# Designing a minibinder against an Ewingella americana response regulatory domain

Our target was a response regulatory domain-containing protein from Ewingella americana.

Target sequence: MLNIAMMDADTYIKYGLSVYFNSKGINVMAASNISDLTVNLRSNEIDVVVMELFSRDDDVFECIEFVRSFSSKWPRSKLVIYTQVANEDAVKLLISVTGQKEIVYKTDSMHELASCVFSPWKDSLTCFDMAH

Starting binder: MRRRRRRLARRLQAERLQFEIRRLRAAIRRYERERRRRAGRDEEDEERDAAEEEIDDLLKRIYRAFSRQLQRLLDEEARDA

Predicted structure:
Amino acid sequence: MLNIAMMDADTYIKYGLSVYFNSKGINVMAASNISDLTVNLRSNEIDVVVMELFSRDDDVFECIEFVRSFSSKWPRSKLVIYTQVANEDAVKLLISVTGQKEIVYKTDSMHELASCVFSPWKDSLTCFDMAH
Amino acid sequence: MRRRRRRLARRLQAERLQFEIRRLRAAIRRYERERRRRAGRDEEDEERDAAEEEIDDLLKRIYRAFSRQLQRLLDEEARDA
Repeated sequence: MLNIAMMDADTYIKYGLSVYFNSKGINVMAASNISDLTVNLRSNEIDVVVMELFSRDDDVFECIEFVRSFSSKWPRSKLVIYTQVANEDAVKLLISVTGQKEIVYKTDSMHELASCVFSPWKDSLTCFDMAH
Repeated sequence: MRRRRRRLARRLQAERLQFEIRRLRAAIRRYERERRRRAGRDEEDEERDAAEEEIDDLLKRIYRAFSRQLQRLLDEEARDA
């Protein structure tokens, strides 16, 4: 069973993702900020984390620090960025500093997000490279 | 109809970028104030300072990238007017 945790300050995004994945028999553990997401990660076996990088309830500096340290802190989990701000230059910069390659825009189809989430861990195609 | 829908999407994107640019600027200013305060207190954690400066530089570069994108969207809007 795939266990998904998500973080987004937008209630509509959390609800929409929960409904979508619930329709596929997958439970989603939602959080509104990094602190609550971290509690969920410490208390559960999470396979995939879906988070917004530019969350209004968190400091962007803290979000980037979280992303940069994610693979070392939770090596059994995969991180997917699902962001409202589409900018290829910013994505390339983020990848160069953090190594995070699985980035999906909220303007992309839900199919793009699902493809990233369901792909195998370290052998998956990067969603950014596939989408762009 | 496609032209009208494209203009609306561009305007919404510009508004979102303006919001995020303001938030990025605020975060960068906040970090720089905090760093100045720490510099006066003999920090032992030089590795942490280097890592934080890398993120600060990243934020400044993202700020510039968002600013360029906003300018391109505004230029396109002016051409379509």

Every structure, and every gain, loss or tie in binding that you will meet here, was computed rather than measured.

## The first helix and its neighbours

We began with A to S at position 27, where the binder's alanine only grazed target D59 and V60. The variant showed improved predicted binding and became the current lead. The serine hydrogen-bonded to target D59 and the backbone of F61, so a small hydroxyl probably satisfied polar partners that a methyl group could not.

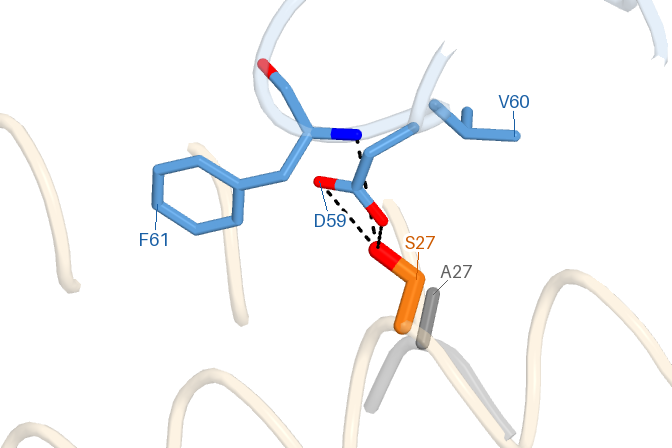
Binder A to S at position 27 beside target D59, V60 and F61, with the old side chain gray, the new one orange and target residues blue. Only one of the repeated predictions is pictured each time, with dashes for its possible hydrogen bonds; the text follows the consensus of the predictions, so the two can differ.

Round two combined R to E at position 23, Y to G at 31 and A to L at 51. The arginine had hydrogen-bonded to the backbone of target S55 and D58, the tyrosine had rested on F61, and the alanine's backbone had bonded to R68. The model gave a large loss in affinity. Positions 23 and 31 lost their hold, and the leucine merely brushed target N87. Acid near an acidic loop and a missing aromatic ring could both have hurt.

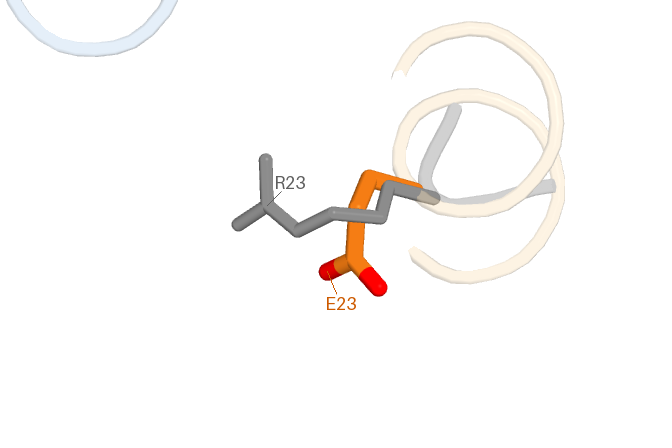
R to E at position 23, with the old binder overlaid on the new pose and no target residue near enough to draw.

Next came R to H at position 16, E to R at 34 and E to D at 52. Binder R16 had touched target F54 and Q84, E34 had no steady partner, and E52 lay against F61, near the like-charged E65. In the prediction, the binder appeared to hold about as tightly, so the lead stayed. Histidine kept target Q84, the new arginine skimmed D59 and F61, and aspartate preserved both the packing and the possible repulsion.

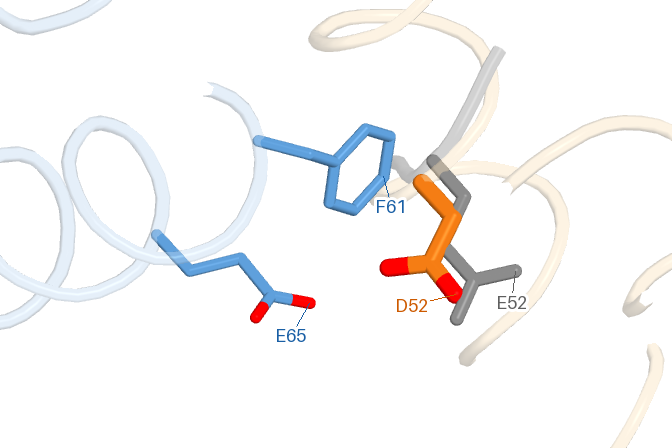
E to D at position 52, with target F61 and E65.

Round four paired R to A at position 4, which had no lasting contact, with E to M at 20, which sat against target F54 and V85. Predicted binding improved, and both mutations were carried forward. Methionine added target Q84, while binder F19 settled against F54, S55 and Q84. Position 4 remained unengaged, so the likelier explanation was a nonpolar chain replacing a charge on a greasy patch, though the pair was never separated.

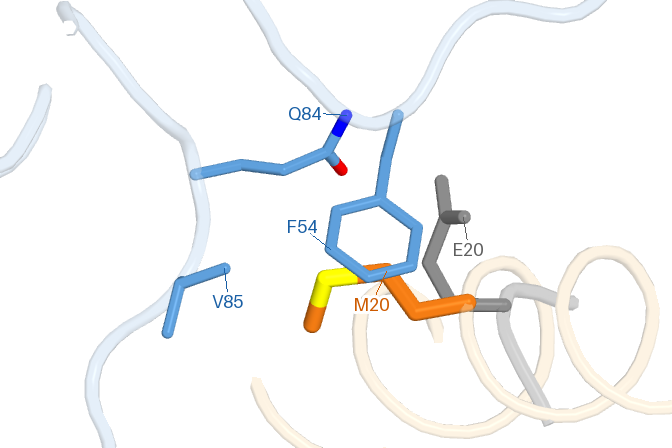
E to M at position 20, with target F54, Q84 and V85.

## The second helix and the hydrophobic face

We then tried E to R at position 34, still without a partner, and R to G at 61, which leaned on target L93. There was reason to expect binding neither stronger nor weaker, and neither mutation was kept. The new arginine barely reached target F61, and the glycine barely reached L93. Apparently the long side chain at 61 contributed little.

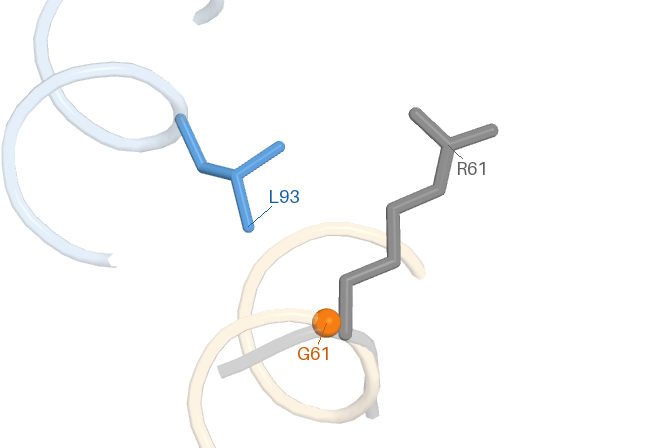
R to G at position 61, with target L93.

Round six made E to S at position 54 and I to F at 62. The glutamate had formed a salt bridge with target R68 and touched V97, while the isoleucine had met A90 and L93. The short version: likely much worse binding. Serine made no steady contact. Phenylalanine also reached target F54, I64 and L94, but binder F19 slipped from its partners. Notice that a wider reach did not ensure a gain: the lost bridge or a crowding ring may have outweighed it.

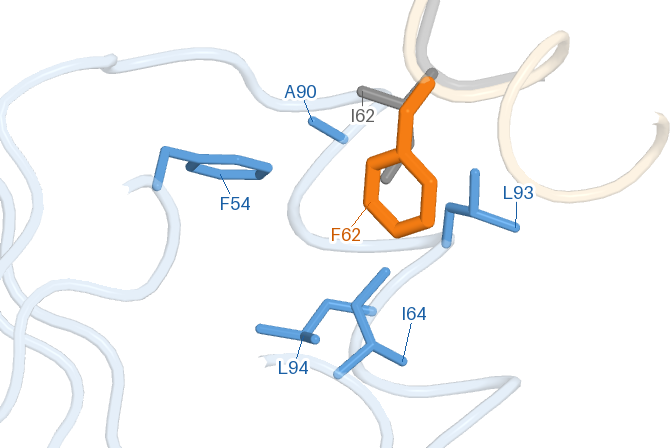
I to F at position 62, with target F54, I64, A90, L93 and L94.

Then came E to D at position 54, shortening the partner of target R68, and F to Y at 66, whose ring nestled among target F54, V85, N87 and A90. This variant showed sharply reduced predicted binding. The model could not place it reliably, leaving no new contacts to read. Perhaps aspartate fell short, or the added hydroxyl had no room.

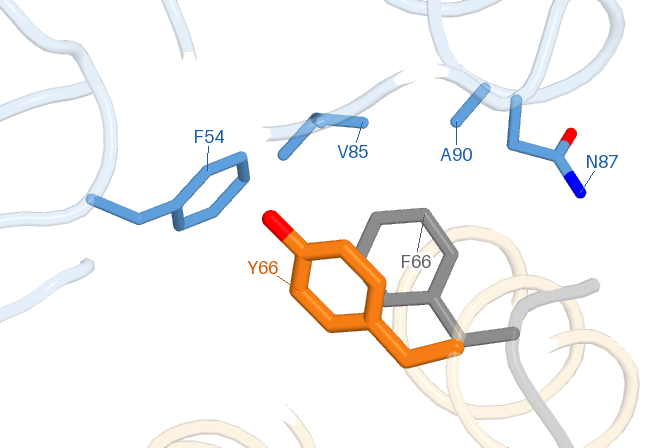
F to Y at position 66, with target F54, V85, N87 and A90.

Round eight took E to Q at position 54, removing the charge facing target R68, and L to N at 58, which had rested on L93, L94 and V97. We saw a large computed loss in affinity. Again no dependable arrangement emerged. Losing a salt bridge and putting an amide on a hydrophobic surface were both plausible causes.

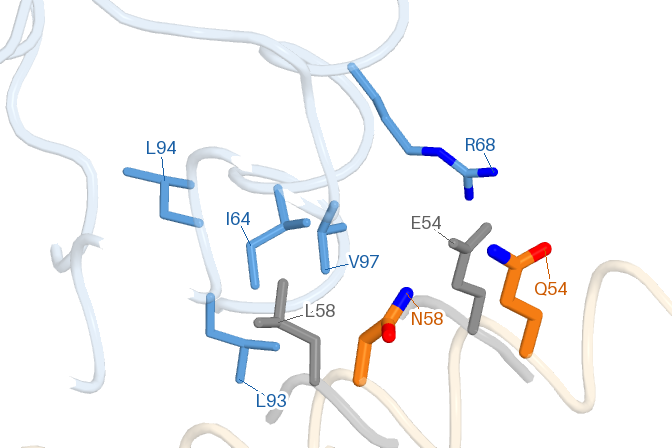
L to N at position 58 and E to Q at 54, with target I64, R68, L93, L94 and V97.

## Around the target's F54 and V85

Now consider R to Q at position 23, with E to D at 52. The arginine had engaged target S55, R56 and D58, and the glutamate had touched F61. The modelled binder appeared to bind about as tightly as the current lead, which stayed. Glutamine kept the hydrogen bond to the backbone of target S55, and aspartate kept F61. Position 23 seemed able to manage with a neutral donor.

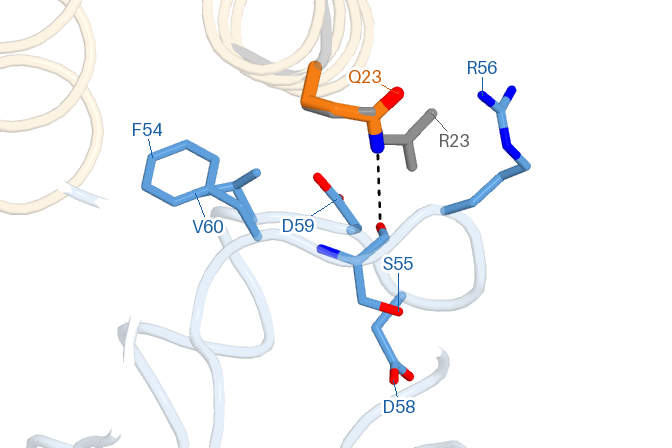
R to Q at position 23, with target F54, S55, R56, D58, D59 and V60.

Round ten combined R to V at position 16, by then only grazing target Q84 and T107, with M to R at 20, which covered F54, Q84 and V85. Predicted binding deteriorated badly. Valine found no partner, and both the new arginine and binder F19 lost target F54. A charge may have suited this patch poorly, although the valine could share the blame.

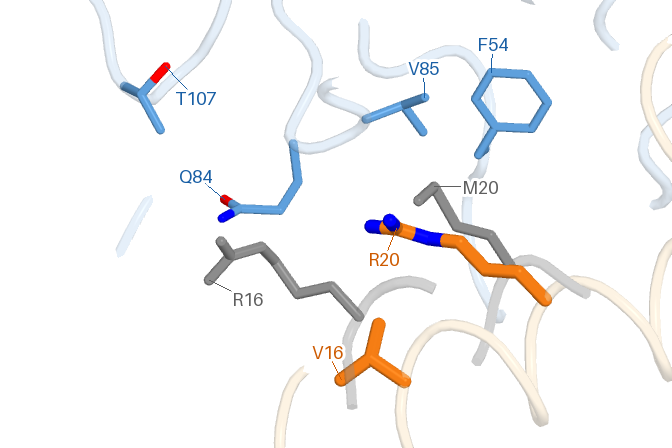
M to R at position 20 and R to V at 16, with target F54, Q84, V85 and T107.

We moved to M to L at position 20, on that same patch, and L to Y at 58, over target L93, L94 and V97. There was reason to expect far weaker binding. No trustworthy complex was produced, so we could only guess that tyrosine was too bulky or leucine the wrong shape.

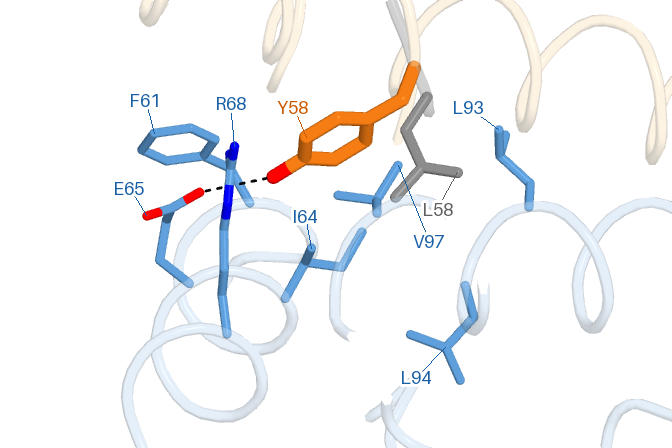
L to Y at position 58, with target F61, I64, E65, R68, L93, L94 and V97.

Round twelve repeated M to L at position 20, now with F to L at 19, whose ring had lain against target F54, S55 and Q84. The verdict was likely much worse binding. Binder L19 made no steady contact, while L20 kept target F54 and V85 but lost Q84. Being hydrophobic was apparently not enough; reach and shape seemed to matter too.

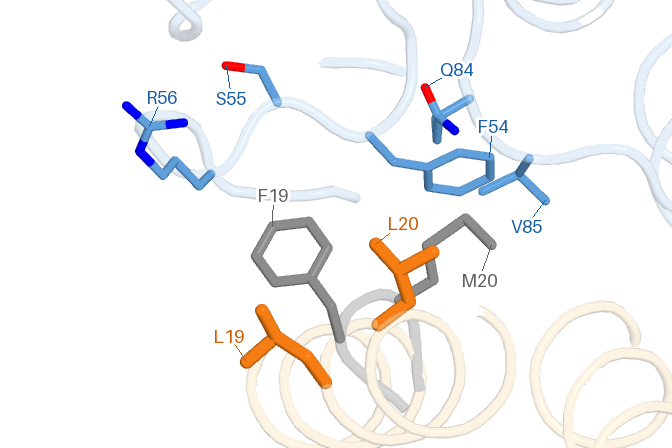
M to L at position 20 and F to L at 19, with target F54, S55, R56, Q84 and V85.

## Across both helices

Next were E to G at position 15, R to G at 61 and I to M at 62. The glutamate had no steady partner, the arginine touched target L93, and the isoleucine touched A90 and L93. The variant showed improved predicted binding, and all three mutations entered the current lead. Methionine met target F54 and A90, the glycines made little or no contact, and binder Q13 and R16 gained V85. A flexible chain reaching F54 without a ring's bulk may have helped, but it was never tested alone.

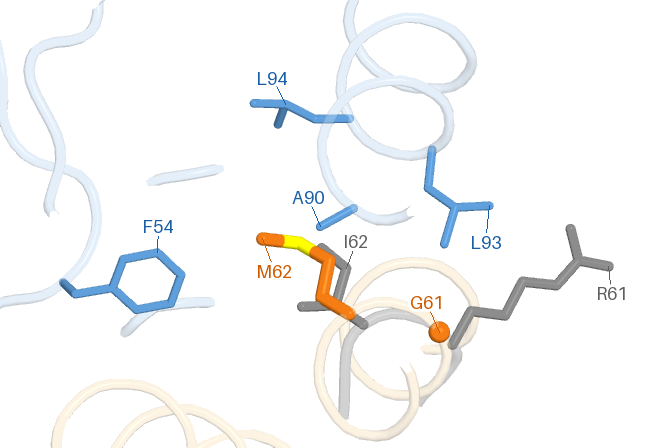
I to M at position 62 and R to G at 61, with target F54, A90, L93 and L94.

Round fourteen brought R to V at position 16, Y to F at 31 and L to F at 59. The old residues had touched target Q84 and V85, F61, and V60 and F61, respectively. The calculation gave a steep loss in affinity. With no credible placement of the binder, the cause stayed open; crowding at 59 was one possibility.

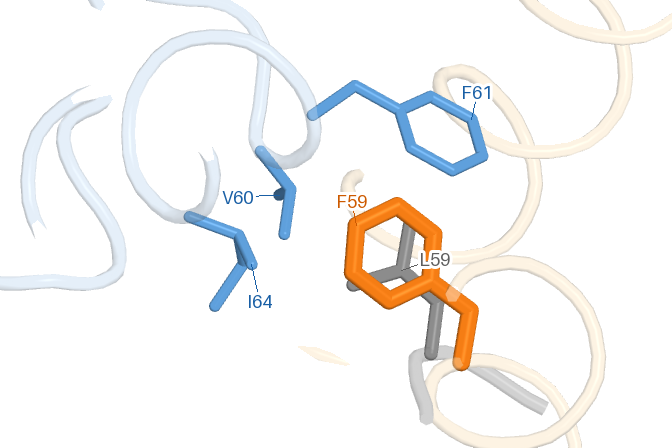
L to F at position 59, with target V60, F61 and I64.

Then we tried I to T at position 55, which lay against target F61, I64, E65 and R68, and L to I at 59, over V60 and F61. The binder appeared to hold about as tightly in the model, and the lead stood. Threonine kept target F61 and I64 while hydrogen-bonding to E65 and R68, and isoleucine added I64. Polar bonds may have offset lost hydrophobic surface.

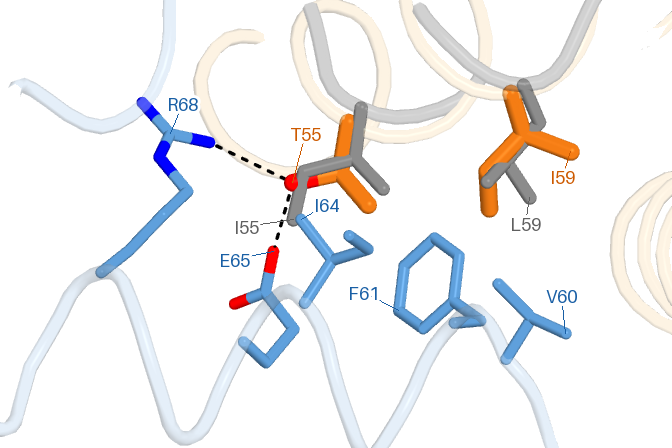
I to T at position 55 and L to I at 59, with target V60, F61, I64, E65 and R68.

Round sixteen joined L to M at position 17, R to K at 30 and E to Q at 52. The leucine had brushed target V85, the arginine had bridged D59 and E62, and the glutamate had touched F61 near E65. Predicted binding deteriorated. Methionine had no partner, lysine kept only target E62, and binder Q13 and R16 lost their hold. Those losses perhaps outweighed any relief from removing the charge at 52.

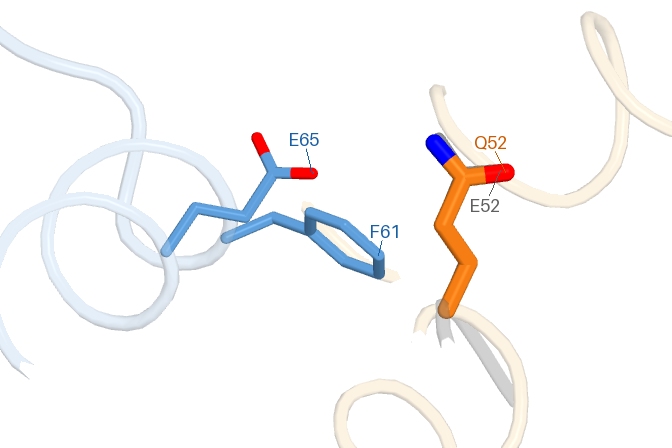
E to Q at position 52, with target F61 and E65.

We also changed M to W at position 20 on its own, replacing the chain that spanned target F54, Q84 and V85. There was reason to expect weaker binding. Tryptophan kept target F54 but turned toward S55, R56 and V60, leaving Q84 and V85, while binder F19 lost F54. The large ring probably disturbed a patch that methionine fitted.

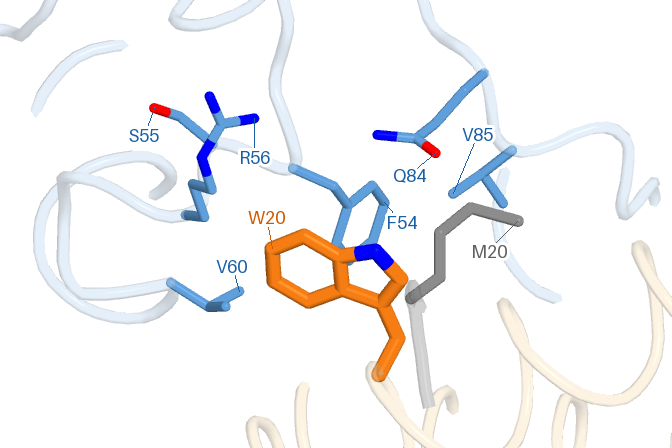
M to W at position 20, with target F54, S55, R56, V60, Q84 and V85.

## What this target wants

The best design came from round thirteen, carried A4, G15, M20, S27, G61 and M62, and was predicted to bind far better than the start.

Its sequence: MRRARRRLARRLQAGRLQFMIRRLRASIRRYERERRRRAGRDEEDEERDAAEEEIDDLLKGMYRAFSRQLQRLLDEEARDA

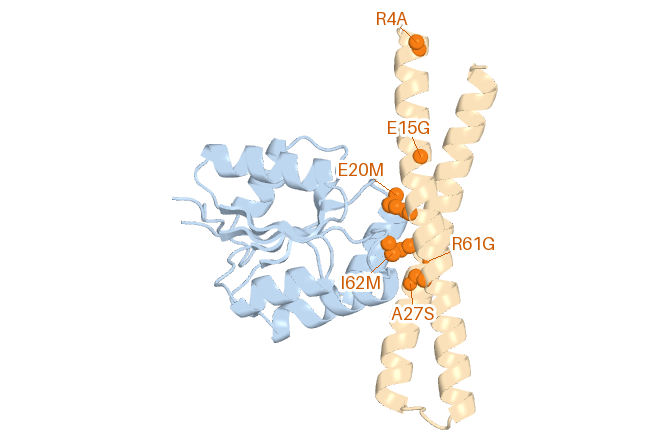
The whole final complex, with the target pale blue, the binder pale orange and side chains that differ from the start as orange spheres.

So what should you take away? The predictions favored a nonpolar cluster around target F54, with phenylalanine at binder positions 19 and 66 and flexible methionine at 20 and 62. They also favored leucine at 58 over target L93, L94 and V97, with modest side chains at 55 and 59 and tyrosine at 31 against target F61.

Among polar contacts, they favored serine at binder position 27, a hydrogen-bond donor at 23, arginine at 30 facing target D59 and E62, and glutamate at 54 facing target R68. Binder R68 and Q69 also engaged target D89 and N87, but were never varied.

The predictions argued against tryptophan at binder position 20. Less certainly, because these mutations came with others, they argued against charge or leucine at 20, acid at 23, valine at 16, an amide at 58, aromatic rings at 58, 59 or 62, and replacing E54.